The binder covers a surface of an RNase H family protein from Bacillaceae where a β-strand runs beside helices and loops, mixing hydrophobic side chains with charged ones. Nothing here is measured in a lab: both the structures and the effect of each change are computed predictions.

Target sequence: MNVAIYTDGSCLNNGQPDASAGWAVVIKGDIKTTISGKLPGEKQTNNRAELFGLLKALEWVKNHPEAKAAIYSDSKIAIDGLLGDSQRKANRDIWVDIEQICPDIASQLIIVQHVDREENKEADELARKAANALLIFN

Starting binder, 76 residues: MKLKVDVFLFDGDKVIEISPDDIKQEKIGDDIYRLRFKYDDEVYVVPFPEFRGKSGKAFILVYFDDNFFKIKIRAE

Structure prediction before any mutation:
């Protein structure tokens, strides 16, 4: 089973006391589905949402051991962290979970790649809607 | 588009960078690439999936024997 997985996070009022973040995972290919939600916890930032979206994508791959997945993110922080080009100092709680999953699913990963935002529009829109879920009913 | 490729072997706690002289990238079709590299007198051939976009970073993890290779890809 081959899928392409797009992941993103979005944060409304980022850096403000009323910041509200959401994440999304868009799965295409042999299975077509989406997963999204509000970022849990008190700390609501764009970078955390992007990392949490990546974590949920990796969890999906773990829960589908027959899947081979290409994973795409427009988050340079997420991709640079996975590449080992950064020290992953911030958001250690999310990074610990990511680091624990990666060895289990490494053989299922076709490629993990940074893509420009223009290549990630559906995931971006869903993450934004998730960040604003209680405020979007007009 | 020119892809820069680095290959790292992970063997337990050890990380070994494959010499650039032992790595060859081949284009074998439209947006289809193959990577060939040597380690310990063995030759490894790894197909690339399609690299999307004009720039960016990617990686592939490839298991061989009891070890794995991390293939870092950069487009410029």
């Amino acid at each position: 089973m081959n899928v392409a997985i797009y992941t993103d996070g979005s944060c409304l009022n980022n850096g403000q006391p009323d910041a509200s973040a959401g994440w999304a995972v868009v799965i295409k290919g042999d299975i077509k589905t989406t997963i999204s939600g509000k970022l849990p916890g008190e700390k609501q930032t764009n970078n955390r949402a992007e990392l949490f979206g990546l974590l949920k994508a990796l969890e999906w791959v773990k829960n589908h051991p027959e899947a081979k997945a290409a994973i795409y993110s427009d988050s340079k922080i997420a991709i640079d962290g996975l590449l080992g080009d950064s020290q992953r100092k911030a958001n250690r709680d999310i990074w610990v979970d990511i680091e624990q999953i990666c060895p289990d699913i490494a053989s299922q990963l076709i490629i993990v790649q940074h893509v420009d935002r223009e290549e990630n529009k559906e995931a971006d829109e869903l993450a934004r809607k998730a960040a604003n879920a209680l405020l979007i009913f007009n | 588009m020119k892809l820069k490729v680095d290959v790292f072997l992970f063997d337990g706690d050890k990380v070994i960078e494959i010499s650039p002289d032992d790595i060859k990238q081949e284009k074998i079709g439209d947006d289809i690439y193959r990577l060939r590299f040597k380690y310990d007198d063995e030759v490894y051939v790894v197909p690339f999936p399609e690299f999307r976009g004009k720039s960016g970073k990617a990686f592939i993890l490839v298991y061989f024997d009891d070890n794995f290779f991390k293939i870092k890809i950069r487009a410029e």

Each step makes substitutions in the current lead, the best binder so far. Initially this is the starting design, which cannot be placed reliably on the target.

## Step 1

Problem: Is the P49N, E50Q, Y63W variant an improvement or a regression in predicted binding?

Solution: A regression. The binder trades a strand proline and a loop charge for amides, and enlarges an aromatic ring. Neither version has a reliable placement, so contacts cannot explain the drop.

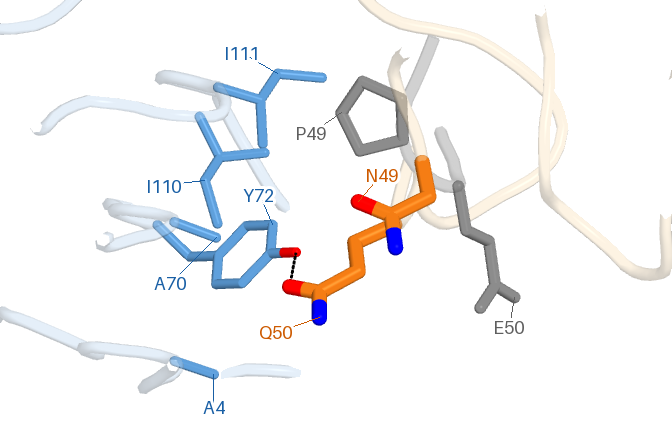
P49N and E50Q near target Tyr72, Ile110 and Ile111, with old side chains gray, new ones orange and target residues blue. Dashes in these pictures mark polar contacts in a single prediction; the text follows the consensus of the predictions, so the two can differ.

## Step 2

Problem: Is complex formation favoured or disfavoured by E50N, F59K and K72S?

Solution: Disfavoured, in the prediction. Two binder charges disappear, while a hydrophobic strand residue becomes charged. Placement remains uncertain, and no single substitution can be blamed.

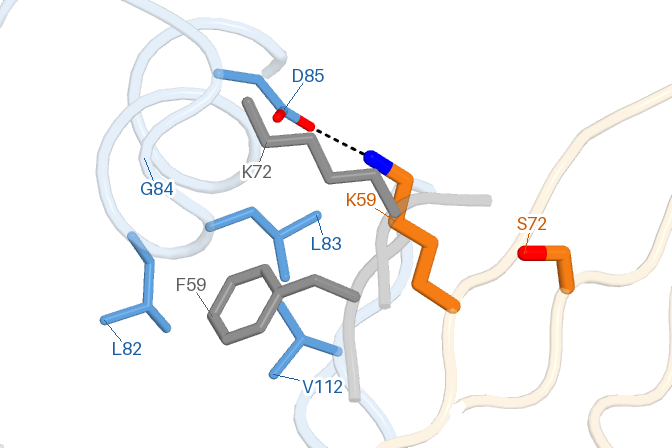
F59K and K72S near target Leu82, Leu83, Asp85 and Val112.

## Step 3

Problem: Are F51N and F59W bad news for binding?

Solution: Yes, predicted binding suffers. A binder loop loses an aromatic ring and a strand gains a larger one, still without trustworthy contacts to interpret. The starting design stays.

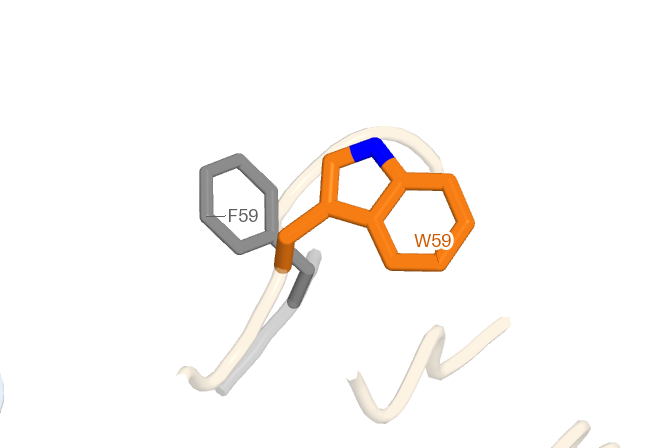
F59W with the binders superposed and no target residue close enough to draw.

## Step 4

Problem: If we make F51P, S55Y and F68L, do we lose affinity?

Solution: No, predicted affinity rises greatly, and the binder now has a well-defined position. Its loop residue Tyr55 rests against target Lys76, Asp80 and His114, hydrogen-bonding to Asp80. Binder Pro51 only grazes target Gln113, as binder Leu68 does target Pro103 and Ala106.

Tyrosine's ring and hydroxyl plausibly suit this polar patch, and proline may stiffen the loop, but their contributions cannot be separated. All three carry forward.

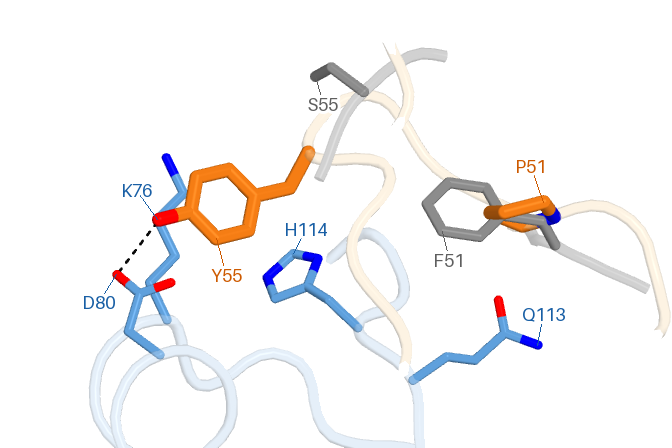
S55Y and F51P, with the binders superposed, near target Lys76, Asp80, Gln113 and His114.

## Step 5

Problem: What is the call on G53S: keep, cut, or indifferent?

Solution: Keep; modelled binding improves. Binder Gly53 merely brushes target Asp116. Serine lies against target His114 and Val115 and hydrogen-bonds to His114, including its backbone. A small hydroxyl side chain apparently fastens the loop where glycine offers little. G53S joins the current lead.

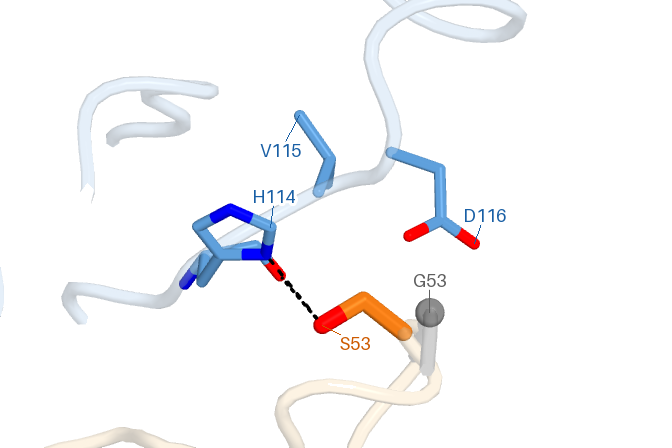
G53S beside target His114, Val115 and Asp116.

## Step 6

Problem: Which tag fits the K54S, K70V variant: better, worse, or tie?

Solution: Worse, by a large predicted margin. Binder Ser54 hydrogen-bonds to target Asp116, which the lysine hardly reaches. However, binder Lys70's hydrogen bond to the backbone of target Leu82 disappears, and valine makes no lasting contact.

Losing that long donor may be the cost, though the substitutions are not separated and other contacts shift: binder Ala58, for example, leaves target Ile111.

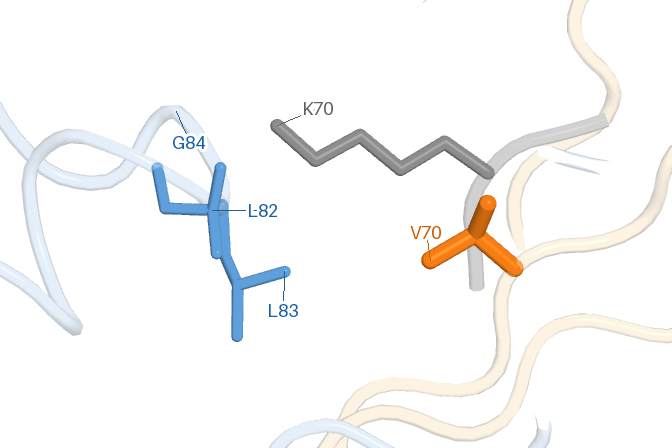
K70V near target Leu82, Leu83 and Gly84.

## Step 7

Problem: Is R74Y an improvement or a regression over the current lead?

Solution: Neither; predicted binding is on par. Binder Arg74 forms a salt bridge with target Asp85, whereas tyrosine hydrogen-bonds to it and leans on target Leu83. Binder Lys72 also loses its bridge to Asp85, but new hydrogen bonds elsewhere may compensate. Arg74 stays.

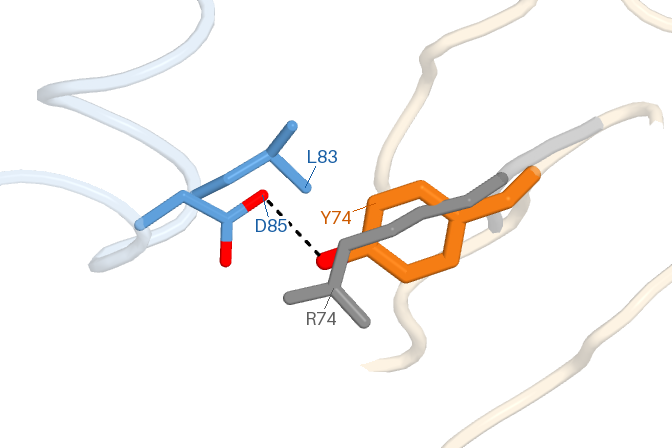
R74Y beside target Leu83 and Asp85.

## Step 8

Problem: Do K57Y and F59L favour or disfavour complex formation?

Solution: They strongly disfavour it in the prediction, and placement becomes unreliable. In the current lead, binder Lys57 forms salt bridges with target Asp80 and Asp85, while binder Phe59 nestles against target Leu82, Leu83 and Val112. Their backbones pair with target His114 and Val112, respectively. Tyrosine lacks the charge and leucine offers less packing surface; this step alone cannot say which matters.

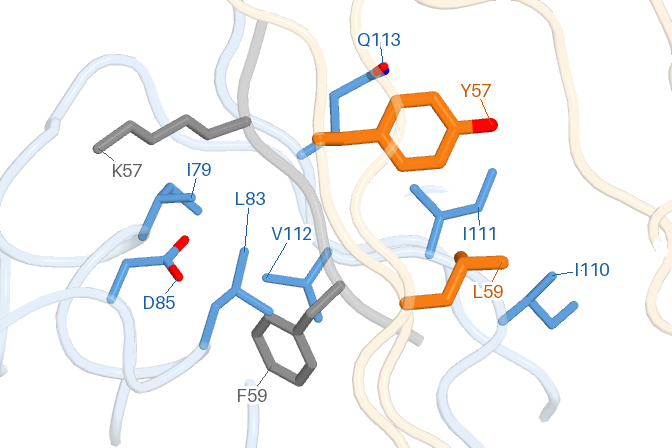
K57Y and F59L near target Ile79, Leu83, Asp85 and Val112.

## Step 9

Problem: Are L61Q, Y63F and L68R bad news for binding?

Solution: Yes, predicted binding suffers badly, with no dependable placement left. Binder Leu61, Tyr63 and, loosely, Leu68 cover the target helix bearing Cys102, Pro103 and Ala106. Glutamine and arginine probably suit this nonpolar patch poorly, and phenylalanine lacks the hydroxyl for Tyr63's hydrogen bond to the Pro103 backbone. Any of these could contribute.

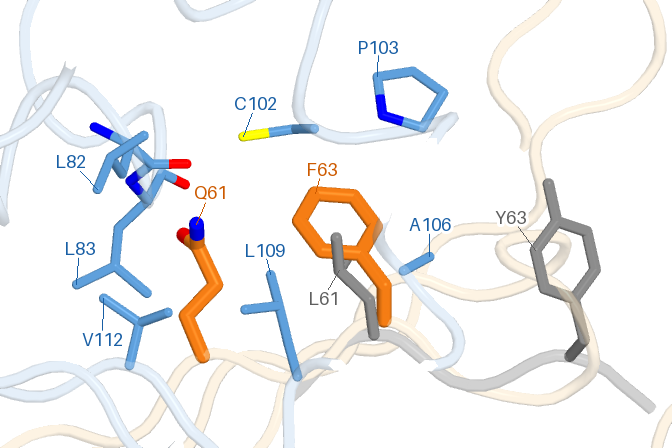
L61Q and Y63F, with the binders superposed, near target Cys102, Pro103 and Ala106.

## Step 10

Problem: If we make G29S, V45S and A58M, do we lose affinity?

Solution: No, predicted affinity is about the same. Binder positions 29 and 45 make no stable target contact, and Met58 meets target Ile111 and Gln113 just as alanine does. Binder Leu61 shifts from target Cys102 to Leu109, and binder Tyr63 trades its bond to target Pro103 for contact with Ser107. The extra bulk seems to add little, and none of the substitutions carries forward.

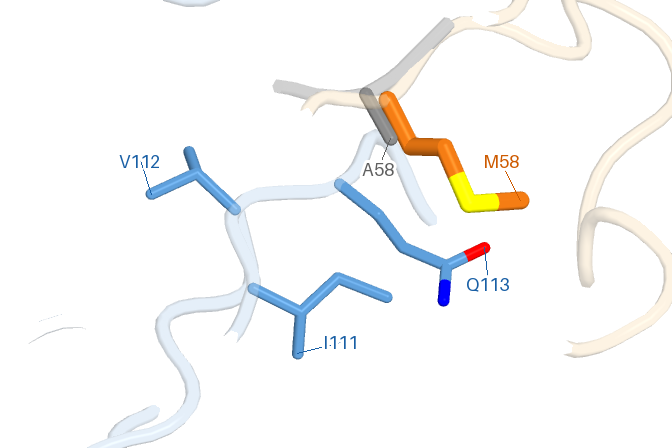
A58M beside target Ile111, Val112 and Gln113.

## Step 11

Problem: What is the call on V62Y: keep, cut, or indifferent?

Solution: Cut; computed binding worsens sharply. Neither side chain steadily touches the target, yet the binder's neighbouring Tyr63 loses target Pro103 and Ala106, and binder Leu61 moves off target Cys102. The bulky ring may disturb the binder's own strand. Similar shifts are tolerated in step 10, so contacts explain this only partly.

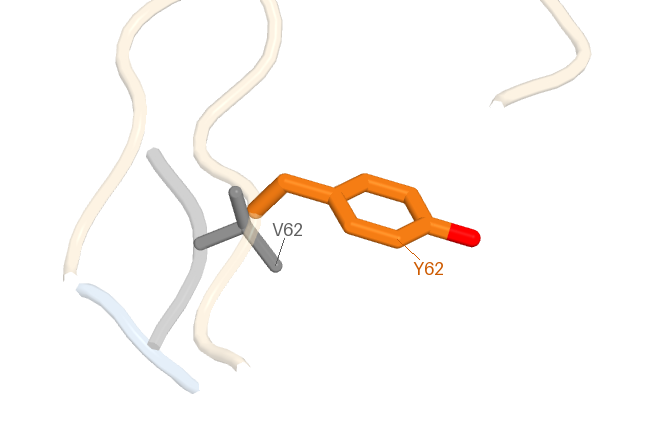
V62Y, with no target residue close enough to draw.

## Step 12

Problem: Which tag fits the K57S, A58P variant: better, worse, or tie?

Solution: Far worse, as predicted binding goes, and the binder's position becomes uncertain. Serine cannot replace binder Lys57's salt bridges to target Asp80 and Asp85. Proline, replacing the alanine against target Ile111 and Gln113, may distort the pairing strand. Either could be responsible.

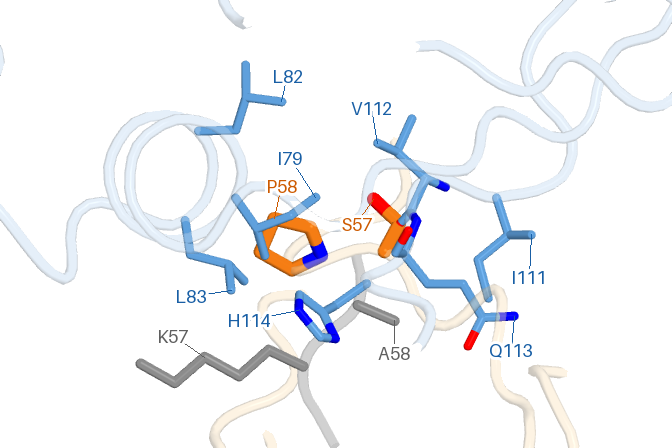
K57S and A58P, with the binders superposed, near target Leu83, Ile111, Gln113 and His114.

## Step 13

Problem: For binding, is D30E an improvement or a regression?

Solution: Neither; it is predicted to perform on par. This binder loop residue keeps its charge and has no lasting target contact in either form, which probably explains the tie. Asp30 stays.

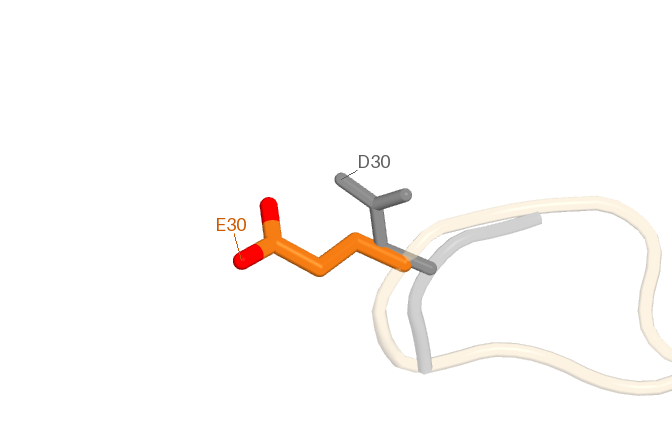
D30E, with no target residue within drawing range.

## Step 14

Problem: Is complex formation favoured or disfavoured by F59D, Y63R and R74K?

Solution: Heavily disfavoured in the prediction, with no clear placement. Aspartate brings a charge to where binder Phe59 meets target Leu82, Leu83 and Val112, a likely penalty. Arginine replaces the ring against target Ala106, while lysine preserves the charge facing target Asp85. F59D is a plausible culprit, but it is not tested alone.

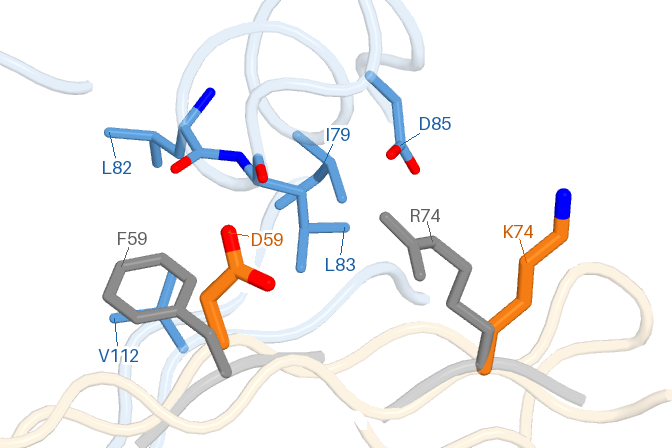
F59D and R74K, with the binders superposed, near target Leu82, Leu83, Asp85 and Val112.

## Step 15

Problem: Are V46L and F59L bad news for binding?

Solution: No, good news: predicted binding rises, and both carry forward. Binder Leu59 retains contact with target Leu82 and backbone pairing with Val112, though it packs less widely than phenylalanine. Binder Lys70 gains a hydrogen bond to target Leu83's backbone, while binder Arg52 loses one to target Tyr72.

Binder Leu46 has no steady target contact but may adjust the fold, so neither substitution earns sole credit. Leucine's acceptance at 59 does suggest that K57Y is the trouble in step 8.

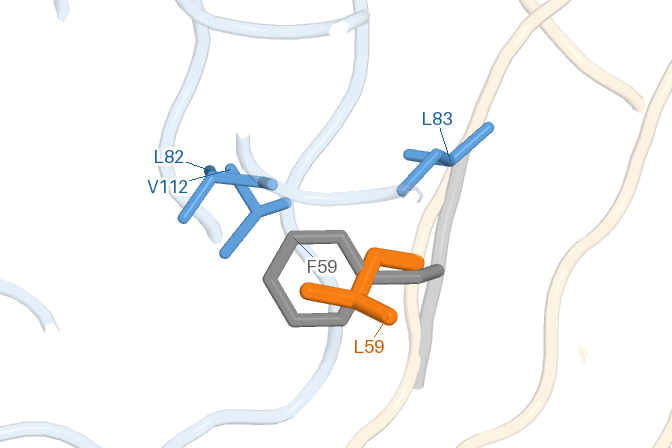
F59L beside target Leu82, Leu83 and Val112.

## Step 16

Problem: If we make F64S, do we lose affinity?

Solution: Yes, predicted affinity falls, so Phe64 stays. Neither residue steadily contacts the target, but binder Leu61 leaves target Cys102, and binder Tyr63 and Lys70 lose hydrogen bonds to target Pro103 and Leu83, respectively. The ring may support the binder's fold behind the interface.

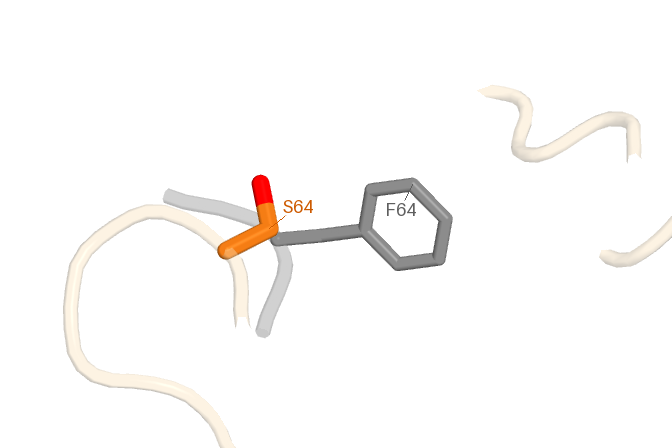
F64S, with no target residue near enough to show.

## What the predictions favour

The best design carries V46L, F51P, G53S, S55Y, F59L and F68L, and is predicted to bind far better than the start.

Final sequence: MKLKVDVFLFDGDKVIEISPDDIKQEKIGDDIYRLRFKYDDEVYVLPFPEPRSKYGKALILVYFDDNLFKIKIRAE

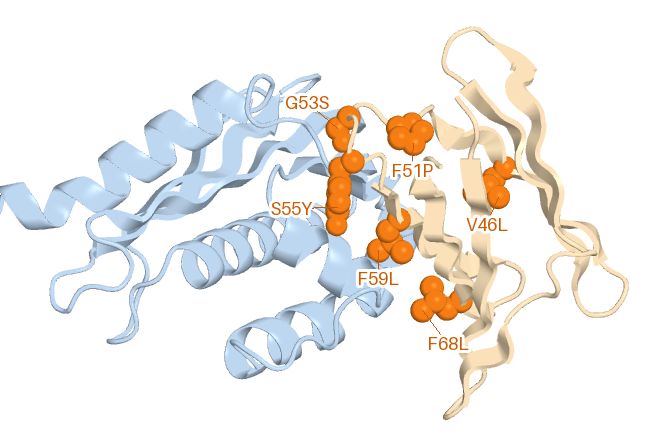
The final complex, with the target pale blue, the binder pale orange and side chains that differ from the start as orange spheres.

The predictions favour a binder strand whose backbone, at positions 57 and 59, pairs with target His114 and Val112. Position 57 suits a positive side chain for target Asp80 and Asp85, and position 59 a hydrophobic one for target Leu82. In the preceding binder loop, a small hydroxyl at 53 and tyrosine at 55 engage target His114, while binder Arg52 forms a salt bridge with target Glu119.

Binder Leu61 and Tyr63 supply nonpolar surface for the target helix around Ala106. Long hydrogen-bond donors at binder positions 70, 72 and 74 meet target Leu82, Leu83 and Asp85, with tyrosine tolerated at 74.

The predictions argue against charge at binder position 59, loss of lysine at 57 or 70, proline at 58, and polar replacements at 61 and 68, although these warnings all come from combined substitutions. They also favour preserving binder Val62 and Phe64, where single changes weaken modelled binding despite the absence of steady target contact.